# Editing a nanobody against a Halomonas Fis family regulator

The target is a Fis family transcriptional regulator from Halomonas.

Target sequence: MIAKKERGKMERRLTASLTHACEQAKPVLPGFSWLTHEADYQRFPESLVVTWVFDTHPNLANALKGDARQYIEDLTAEALAEAGLDVGDISRHLDFDSEEACQREHGGDWQRRLRTKPTRH

Starting nanobody, numbered sequentially rather than by an antibody scheme: DVQLVESGGGLVQPGGSLRLSCVASGFNFIMYTMGWVRQAPGKGLEWVSEIYSLGRSRYADSVKGRFAISRDNAKNTLYLQMNRLKPEDTAVYYCARGEVRGLRIDYAGQGTQVTVSS

A model of the two together, with the target as the first chain:
Amino acid sequence: MIAKKERGKMERRLTASLTHACEQAKPVLPGFSWLTHEADYQRFPESLVVTWVFDTHPNLANALKGDARQYIEDLTAEALAEAGLDVGDISRHLDFDSEEACQREHGGDWQRRLRTKPTRH
Amino acid sequence: DVQLVESGGGLVQPGGSLRLSCVASGFNFIMYTMGWVRQAPGKGLEWVSEIYSLGRSRYADSVKGRFAISRDNAKNTLYLQMNRLKPEDTAVYYCARGEVRGLRIDYAGQGTQVTVSS
């Protein structure tokens, strides 16, 4: 749990460092579109999830393997470290999705799609 | 082929400065943590510094405050600015890719000699 006063500071740090990571990754990862983070500050940082969103399933599938997957893990961990967080297993804090899947399953409504995702520990 | 080519070494007096460069080719430079290790005469490899993709850097205690690592991702080039050099800094300096702090290096260059002597 994190104090209410510190939640605002942490949210601003996370937003800044993850925006930096997003901008860095866009020219590197084919089809990468945007990322977002979600956290329950009563279960922080364990509840923190960063979702990386790609345009199509083929581009997402390619990003999940080899050097691209490692790059995503390293970049996310570095962004969290810039925000003052040292998490143990970065893979527990990552999720992946695509615009293609959101369009097919939720008509492009990301608010609805993100709300229905399974909760991470 | 992965290539790492160091330059900028030389002979310098104590208190002097040098700037090392390492030009990388054969891989997507921006995706990798890069760093410097060194080997003094008759000694094993020693970690010096590393820099991550977003620019966050770390230093061995022996060089902290005197050395500055940087990278130019557009030029595929890694740098090490070495200030207030001491005789103890005499070594061959290697540009490295991999888990550089852990000395689990998958590629290293040929090295560049730095000699700090009166």

Every structure and outcome here is a computed prediction, not a measurement.

## 1. M31K and L54Y

Q: The binder's Met31 lies against target Val28, Asp67 and Tyr71. Its Leu54 nestles among the target's helical residues His20, Ala21, Gln24, Leu75, Glu78 and Ala79, with a backbone hydrogen bond to Glu78. What do M31K and L54Y do together?

A: They are expected to reduce affinity, so the starting design remains the running best. The mutant cannot be placed reliably on the target. A charge beside nonpolar residues or a ring in a tight pocket could be responsible.

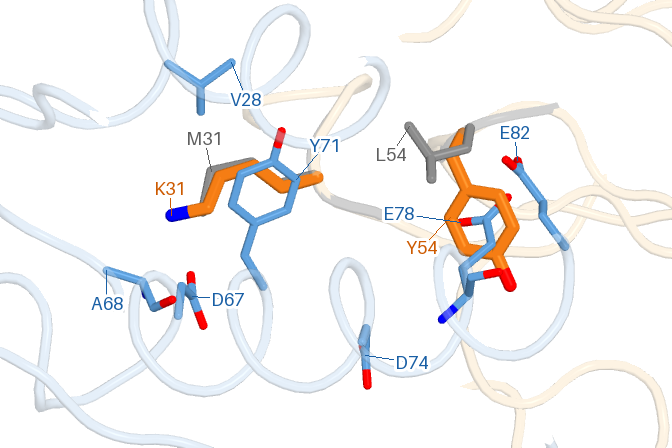
M31K and L54Y laid onto the earlier pose near target Val28, Tyr71 and Glu78, with old side chains gray, new ones orange and target residues blue. Only one of the repeated predictions is pictured each time, with dashes for its possible hydrogen bonds; a bond that most other predictions lack is treated as absent in the text.

## 2. S53V

Q: The binder's Ser53 makes backbone hydrogen bonds to target Gln24 and Glu78. How does the small, nonpolar side chain of S53V fare?

A: This mutant is a far better predicted binder and becomes the running best. Val53 keeps both bonds and adds contact with target Tyr71, Asp74 and Leu75. It probably covers a largely hydrophobic patch that serine leaves open.

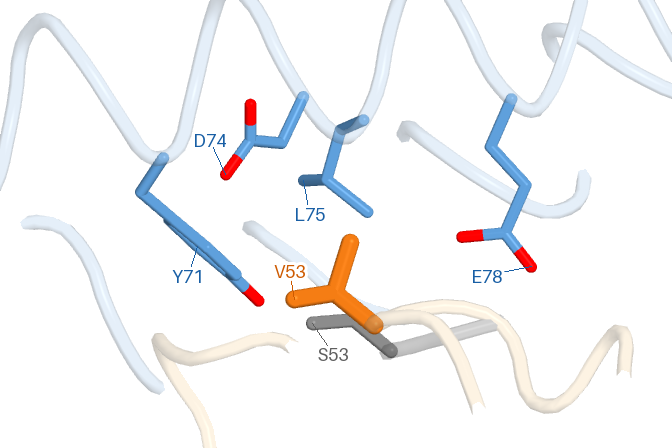
S53V beside target Tyr71, Asp74, Leu75 and Glu78.

## 3. Y52W and L54M

Q: The binder's Tyr52 rests on target Glu78, while its Leu54 fills the pocket around target Ala21 and Leu75. What follows from Y52W with L54M?

A: The pair is expected to enhance affinity, and both edits join the running best. Trp52 reaches target Ala81 as well as Glu78. Met54 retains leucine's contacts except Gln24. The broader ring may cover more surface, or flexible methionine may fit more comfortably, but neither edit is tested alone.

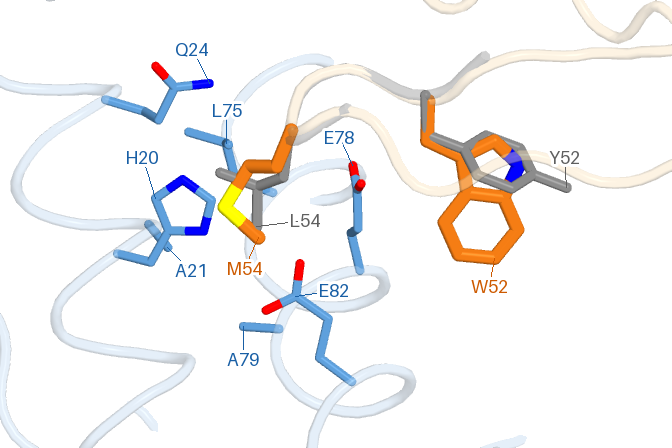
Y52W and L54M with target His20, Ala21, Gln24, Leu75, Glu78 and Ala79.

## 4. M31N and R56F

Q: The binder's Met31 touches target Val28, Asp67 and Tyr71. Its Arg56 lies along target Glu78 and Ala81, with a backbone hydrogen bond to Glu78. What happens with M31N and R56F?

A: Predicted affinity falls sharply, and both edits are dropped. No dependable binding arrangement emerges. Asparagine offers less nonpolar surface than methionine, and phenylalanine removes a positive charge beside an acidic residue, so either may contribute.

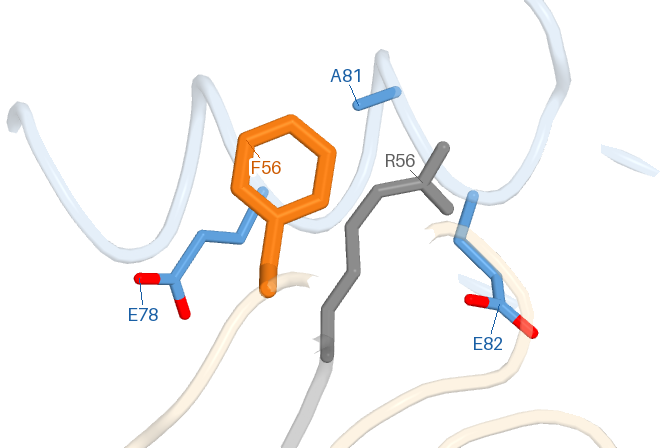
R56F near target Glu78, Ala81 and Glu82.

## 5. M54T

Q: The binder's Met54 contacts target His20, Ala21, Leu75, Glu78 and Ala79. What is the effect of M54T, which is shorter and carries a hydroxyl?

A: The mutant is a much poorer predicted binder, so Met54 stays. Thr54 gains a hydrogen bond to Glu78 but loses the rest of the pocket. The binder's Gly55 and Arg56 lose their backbone bonds to Glu78, and its Trp52 leaves target Ala81. New contacts from binder Met31 and Tyr32 to target Ala68 and Asp67 do not compensate. Filling the pocket seems to hold the whole loop in place.

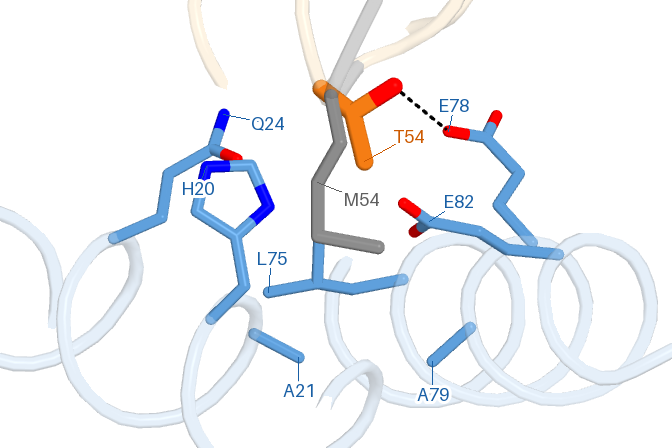
M54T among target His20, Ala21, Leu75, Glu78 and Ala79.

## 6. N28Q

Q: The binder's Asn28 only grazes target Val28. What does lengthening it through N28Q do?

A: Predicted affinity is essentially unchanged, and the running best keeps Asn28. Gln28 makes the same glancing contact, probably because this position sits at the rim of the interface.

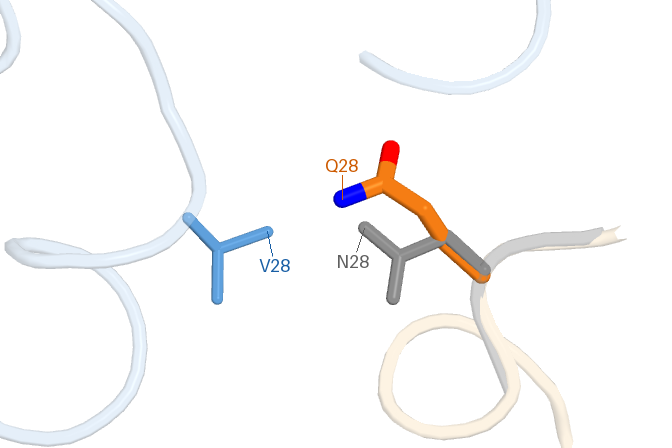
N28Q next to target Val28.

## 7. V53W

Q: The binder's Val53 sits against target Tyr71, Asp74 and Leu75, with backbone bonds to Gln24 and Glu78. How does the larger hydrophobic side chain of V53W fare?

A: It is expected to reduce affinity greatly and is not kept. The mutant's position on the target is uncertain. Tryptophan may be too large to fit while the loop stays close enough for its backbone bonds.

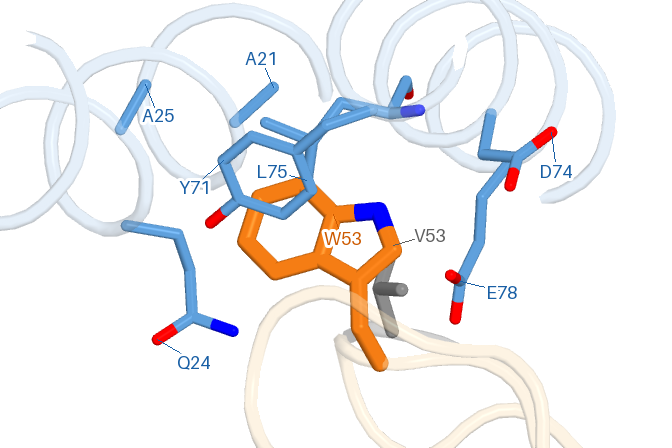
V53W laid onto the earlier pose near target Gln24, Tyr71, Asp74, Leu75 and Glu78.

## 8. Y32H and V53Y

Q: The binder's Tyr32 hydrogen-bonds to target Asp67, and its Val53 covers target Tyr71, Asp74 and Leu75. What comes of Y32H with V53Y?

A: A far poorer predicted binder results, leaving the running best unchanged. His32 hardly reaches Asp67. Tyr53 covers the same patch and adds a hydrogen bond to Asp74, but loses the backbone bond to target Gln24. The binder's Trp52 also parts from target Ala81. The ring at 53 may displace the loop, though the lost Asp67 bond could matter too.

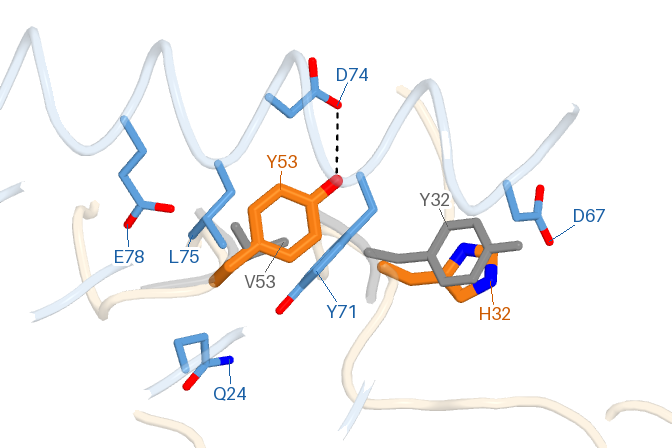
Y32H and V53Y with target Gln24, Asp67, Tyr71, Asp74 and Leu75.

## 9. M31I and W52F

Q: The binder's Met31 spans target Val28, Asp67 and Tyr71, and its Trp52 meets target Glu78 and Ala81. What do M31I and W52F do?

A: Together they are expected to reduce affinity substantially, and neither is retained. Ile31 loses Val28, while Phe52 loses Ala81. Both remain hydrophobic, which suggests that reach matters at one or both positions.

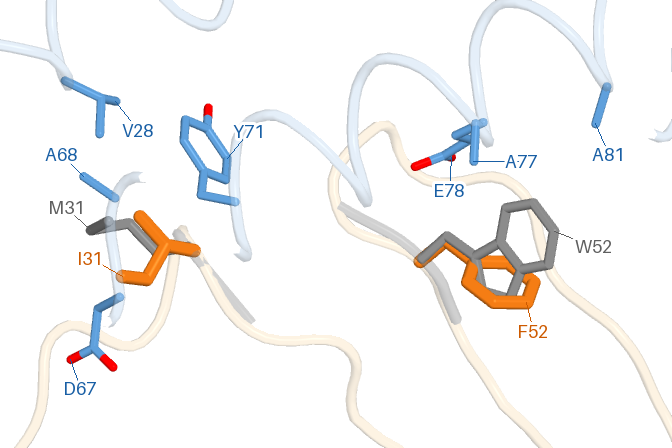
M31I and W52F with target Val28, Asp67, Tyr71, Glu78 and Ala81.

## 10. T33D

Q: The binder's Thr33 makes only faint contact with target Asp74. How does T33D affect the design?

A: The mutant is a much poorer predicted binder and is set aside. It has no reliable modelled placement. Repulsion between the new carboxylate and Asp74 is a plausible cause.

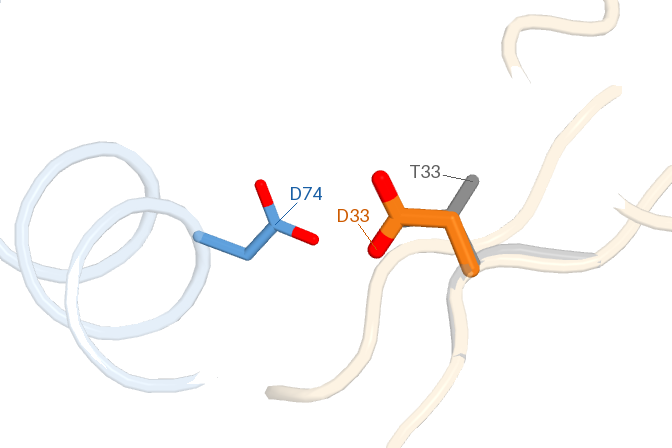
T33D laid onto the earlier pose beside target Asp74.

## 11. I30L and G55N

Q: The binder's Ile30 leans on target Val28, and its Gly55 makes a backbone bond to target Glu78. What happens with I30L and G55N?

A: Expected affinity drops, so the running best stands. Leu30 keeps Val28 and adds target Tyr71, while Asn55 keeps the backbone bond. The contacts do not explain the loss. Glycine may allow a turn that asparagine makes less easily.

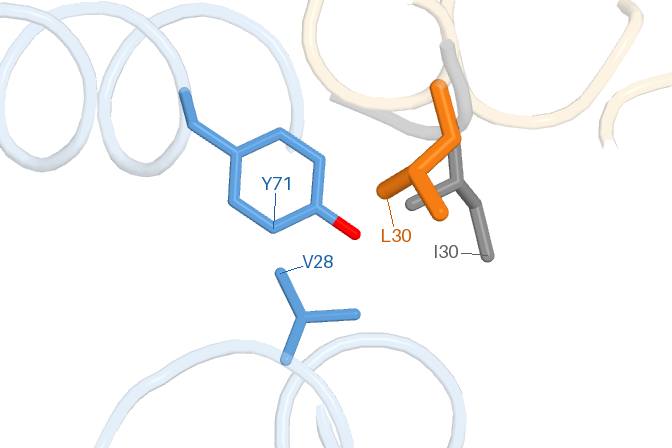
I30L near target Val28 and Tyr71.

## 12. V53H

Q: The binder's Val53 touches target Tyr71, Asp74 and Leu75, with backbone bonds to Gln24 and Glu78. What does the polar ring of V53H do?

A: It is expected to reduce affinity sharply, so valine stays. His53 touches the same patch, but the Gln24 bond disappears, as does the contact between binder Trp52 and target Ala81. The Tyr53 mutant shows the same losses, supporting the idea that a ring here shifts the loop.

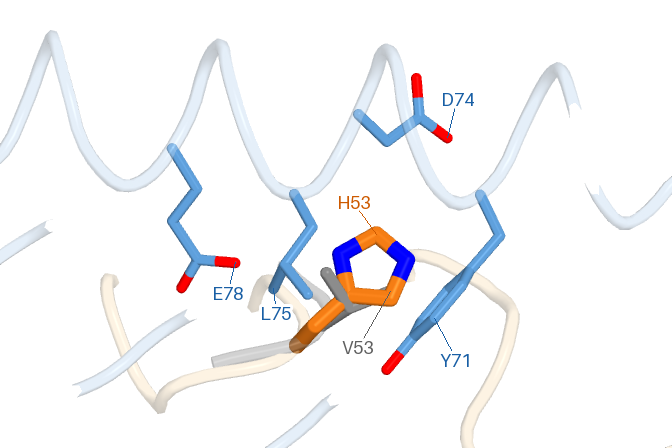
V53H beside target Tyr71, Asp74, Leu75 and Glu78.

## 13. Y32F and T33I

Q: The binder's Tyr32 hydrogen-bonds to target Asp67, and its Thr33 brushes target Asp74. What follows when Y32F and T33I remove both hydroxyls?

A: The mutant is a better predicted binder and becomes the running best. Phe32 rests against Asp67 without the hydrogen bond, and Ile33 makes fuller contact with Asp74. The binder's Trp52 trades target Ala81 for Asp74. A closer fit may outweigh the lost bond, although the credit cannot be divided between the edits.

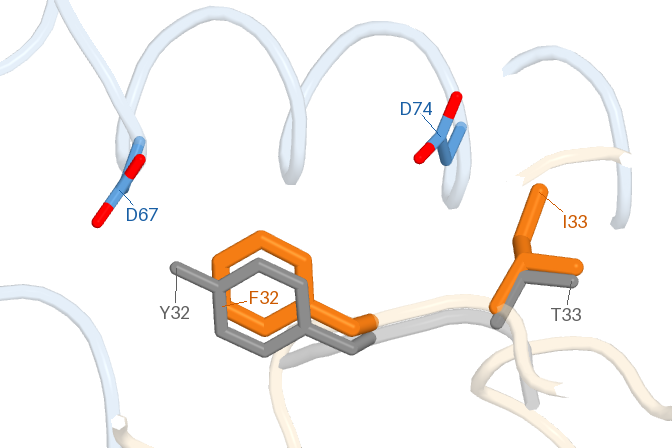
Y32F and T33I with target Asp67 and Asp74.

## 14. I30D and V53A

Q: The binder's Ile30 contacts target Val28, and its Val53 side chain now meets target Tyr71 and Leu75. How do I30D and V53A fare?

A: They are expected to reduce affinity and are discarded. Asp30 only skims Val28 and Tyr71. Ala53 keeps the backbone bond to target Glu78 but loses the Gln24 bond and valine's side-chain contacts. Less nonpolar contact at either position could account for the result.

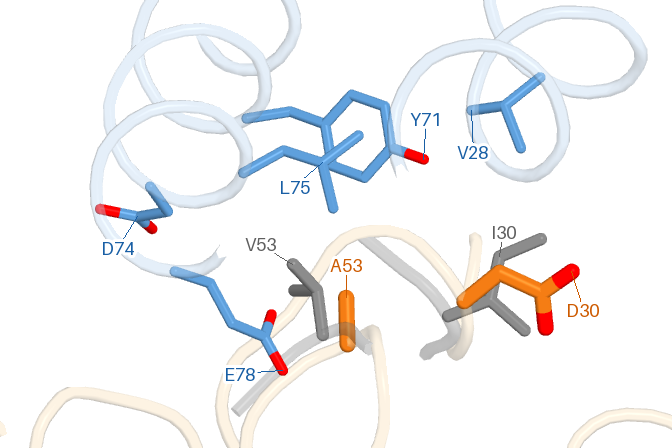
I30D and V53A with target Val28, Tyr71, Leu75 and Glu78.

## 15. M54N and R56H

Q: The binder's Met54 fills its pocket, now touching target Gln24 too, and its Arg56 lies along target Glu78 and Ala81. What is the effect of M54N with R56H?

A: This is a far poorer predicted binder, and neither edit carries forward. Both new residues hydrogen-bond to target Glu82, but Asn54 retains only Glu78 from the pocket, and His56 gives up arginine's contacts. The binder's Gly55 loses its Glu78 bond, and its Trp52 returns from target Asp74 to Ala81. As with Thr54, new polar bonds seem a poor substitute for a filled pocket.

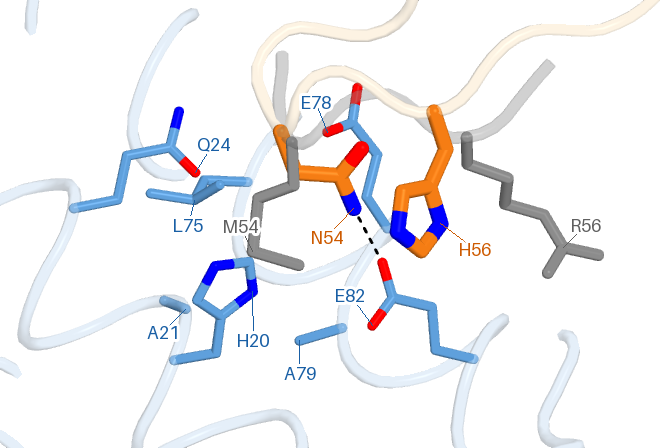
M54N and R56H with target His20, Ala21, Leu75, Glu78, Ala81 and Glu82.

## 16. M31V

Q: The binder's Met31 reaches target Val28, Asp67 and Tyr71. What does the short, branched side chain of M31V do?

A: Predicted affinity declines, so methionine is kept. Val31 holds on to Tyr71 alone. Methionine's length probably lets it bridge residues that valine cannot.

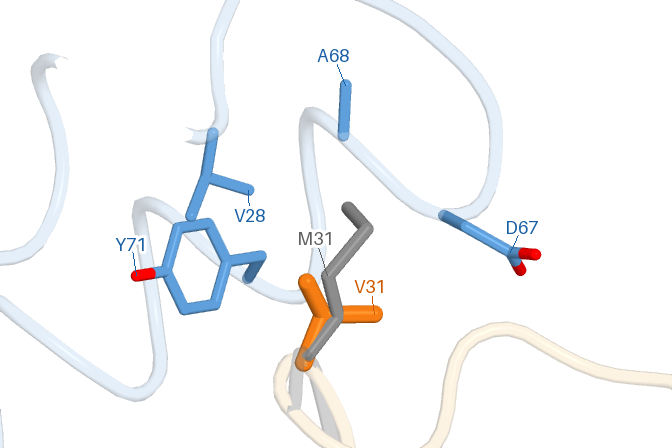
M31V near target Val28, Asp67, Ala68 and Tyr71.

## 17. V53S

Q: The binder's Val53 contacts target Tyr71 and Leu75, with backbone bonds to Gln24 and Glu78. What happens when V53S restores the original serine?

A: Expected affinity stays about level, and the running best keeps valine. Ser53 preserves both bonds but loses the side-chain contacts. Target Gln24 gains contact with binder Ile30 and loses it with binder Met54. The contacts do not explain why valine matters so much in mutant 2 and so little here. The edits adopted since may make its contribution less necessary.

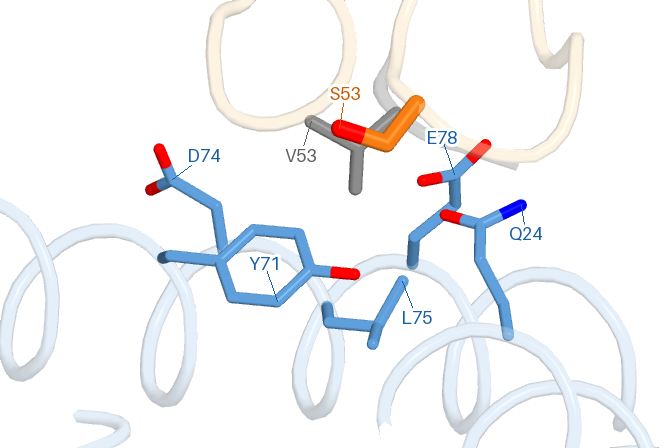
V53S with target Gln24, Tyr71, Asp74, Leu75 and Glu78.

## What the predictions favor

The best design overall is mutant 13, a far better predicted binder than the start, with a confidently modelled interface. It carries Y32F, T33I, Y52W, S53V and L54M.

Final sequence: DVQLVESGGGLVQPGGSLRLSCVASGFNFIMFIMGWVRQAPGKGLEWVSEIWVMGRSRYADSVKGRFAISRDNAKNTLYLQMNRLKPEDTAVYYCARGEVRGLRIDYAGQGTQVTVSS

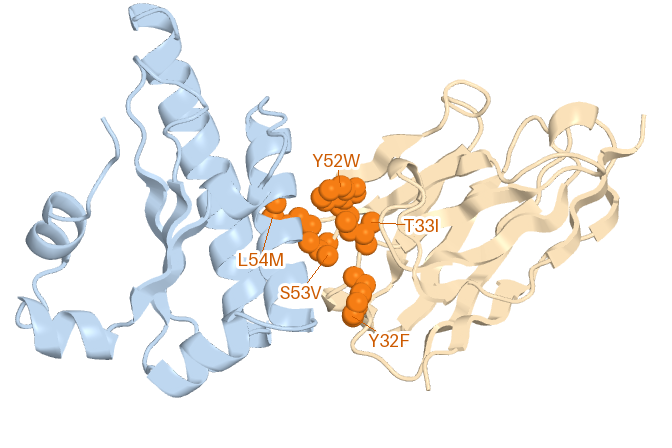
The whole final complex, with the target pale blue, the binder pale orange and side chains that differ from the start as orange spheres.

The predictions favor a binder loop at positions 52 to 56 held against target Glu78 by backbone hydrogen bonds. Position 54 suits a long nonpolar side chain, such as methionine, in the pocket around target Ala21, Leu75 and Ala79. Position 53 suits a small residue that preserves the backbone bond to target Gln24: valine, or serine in the final setting. Tryptophan at 52, glycine at 55 and arginine at 56 complete the favored loop, though these positions are tested only in paired edits.

On the binder's other contacting loop, the predictions favor methionine at 31 to span target Val28, Asp67 and Tyr71. Paired edits also support nonpolar Ile30, Phe32 and Ile33, even where the target surface is acidic.

The changes to avoid, by these predictions, are rings at 53, short polar residues at 54, shorter side chains at 31 and a negative charge at 33. An added hydrogen bond is not expected to pay for emptying the pocket or disturbing the backbone bonds.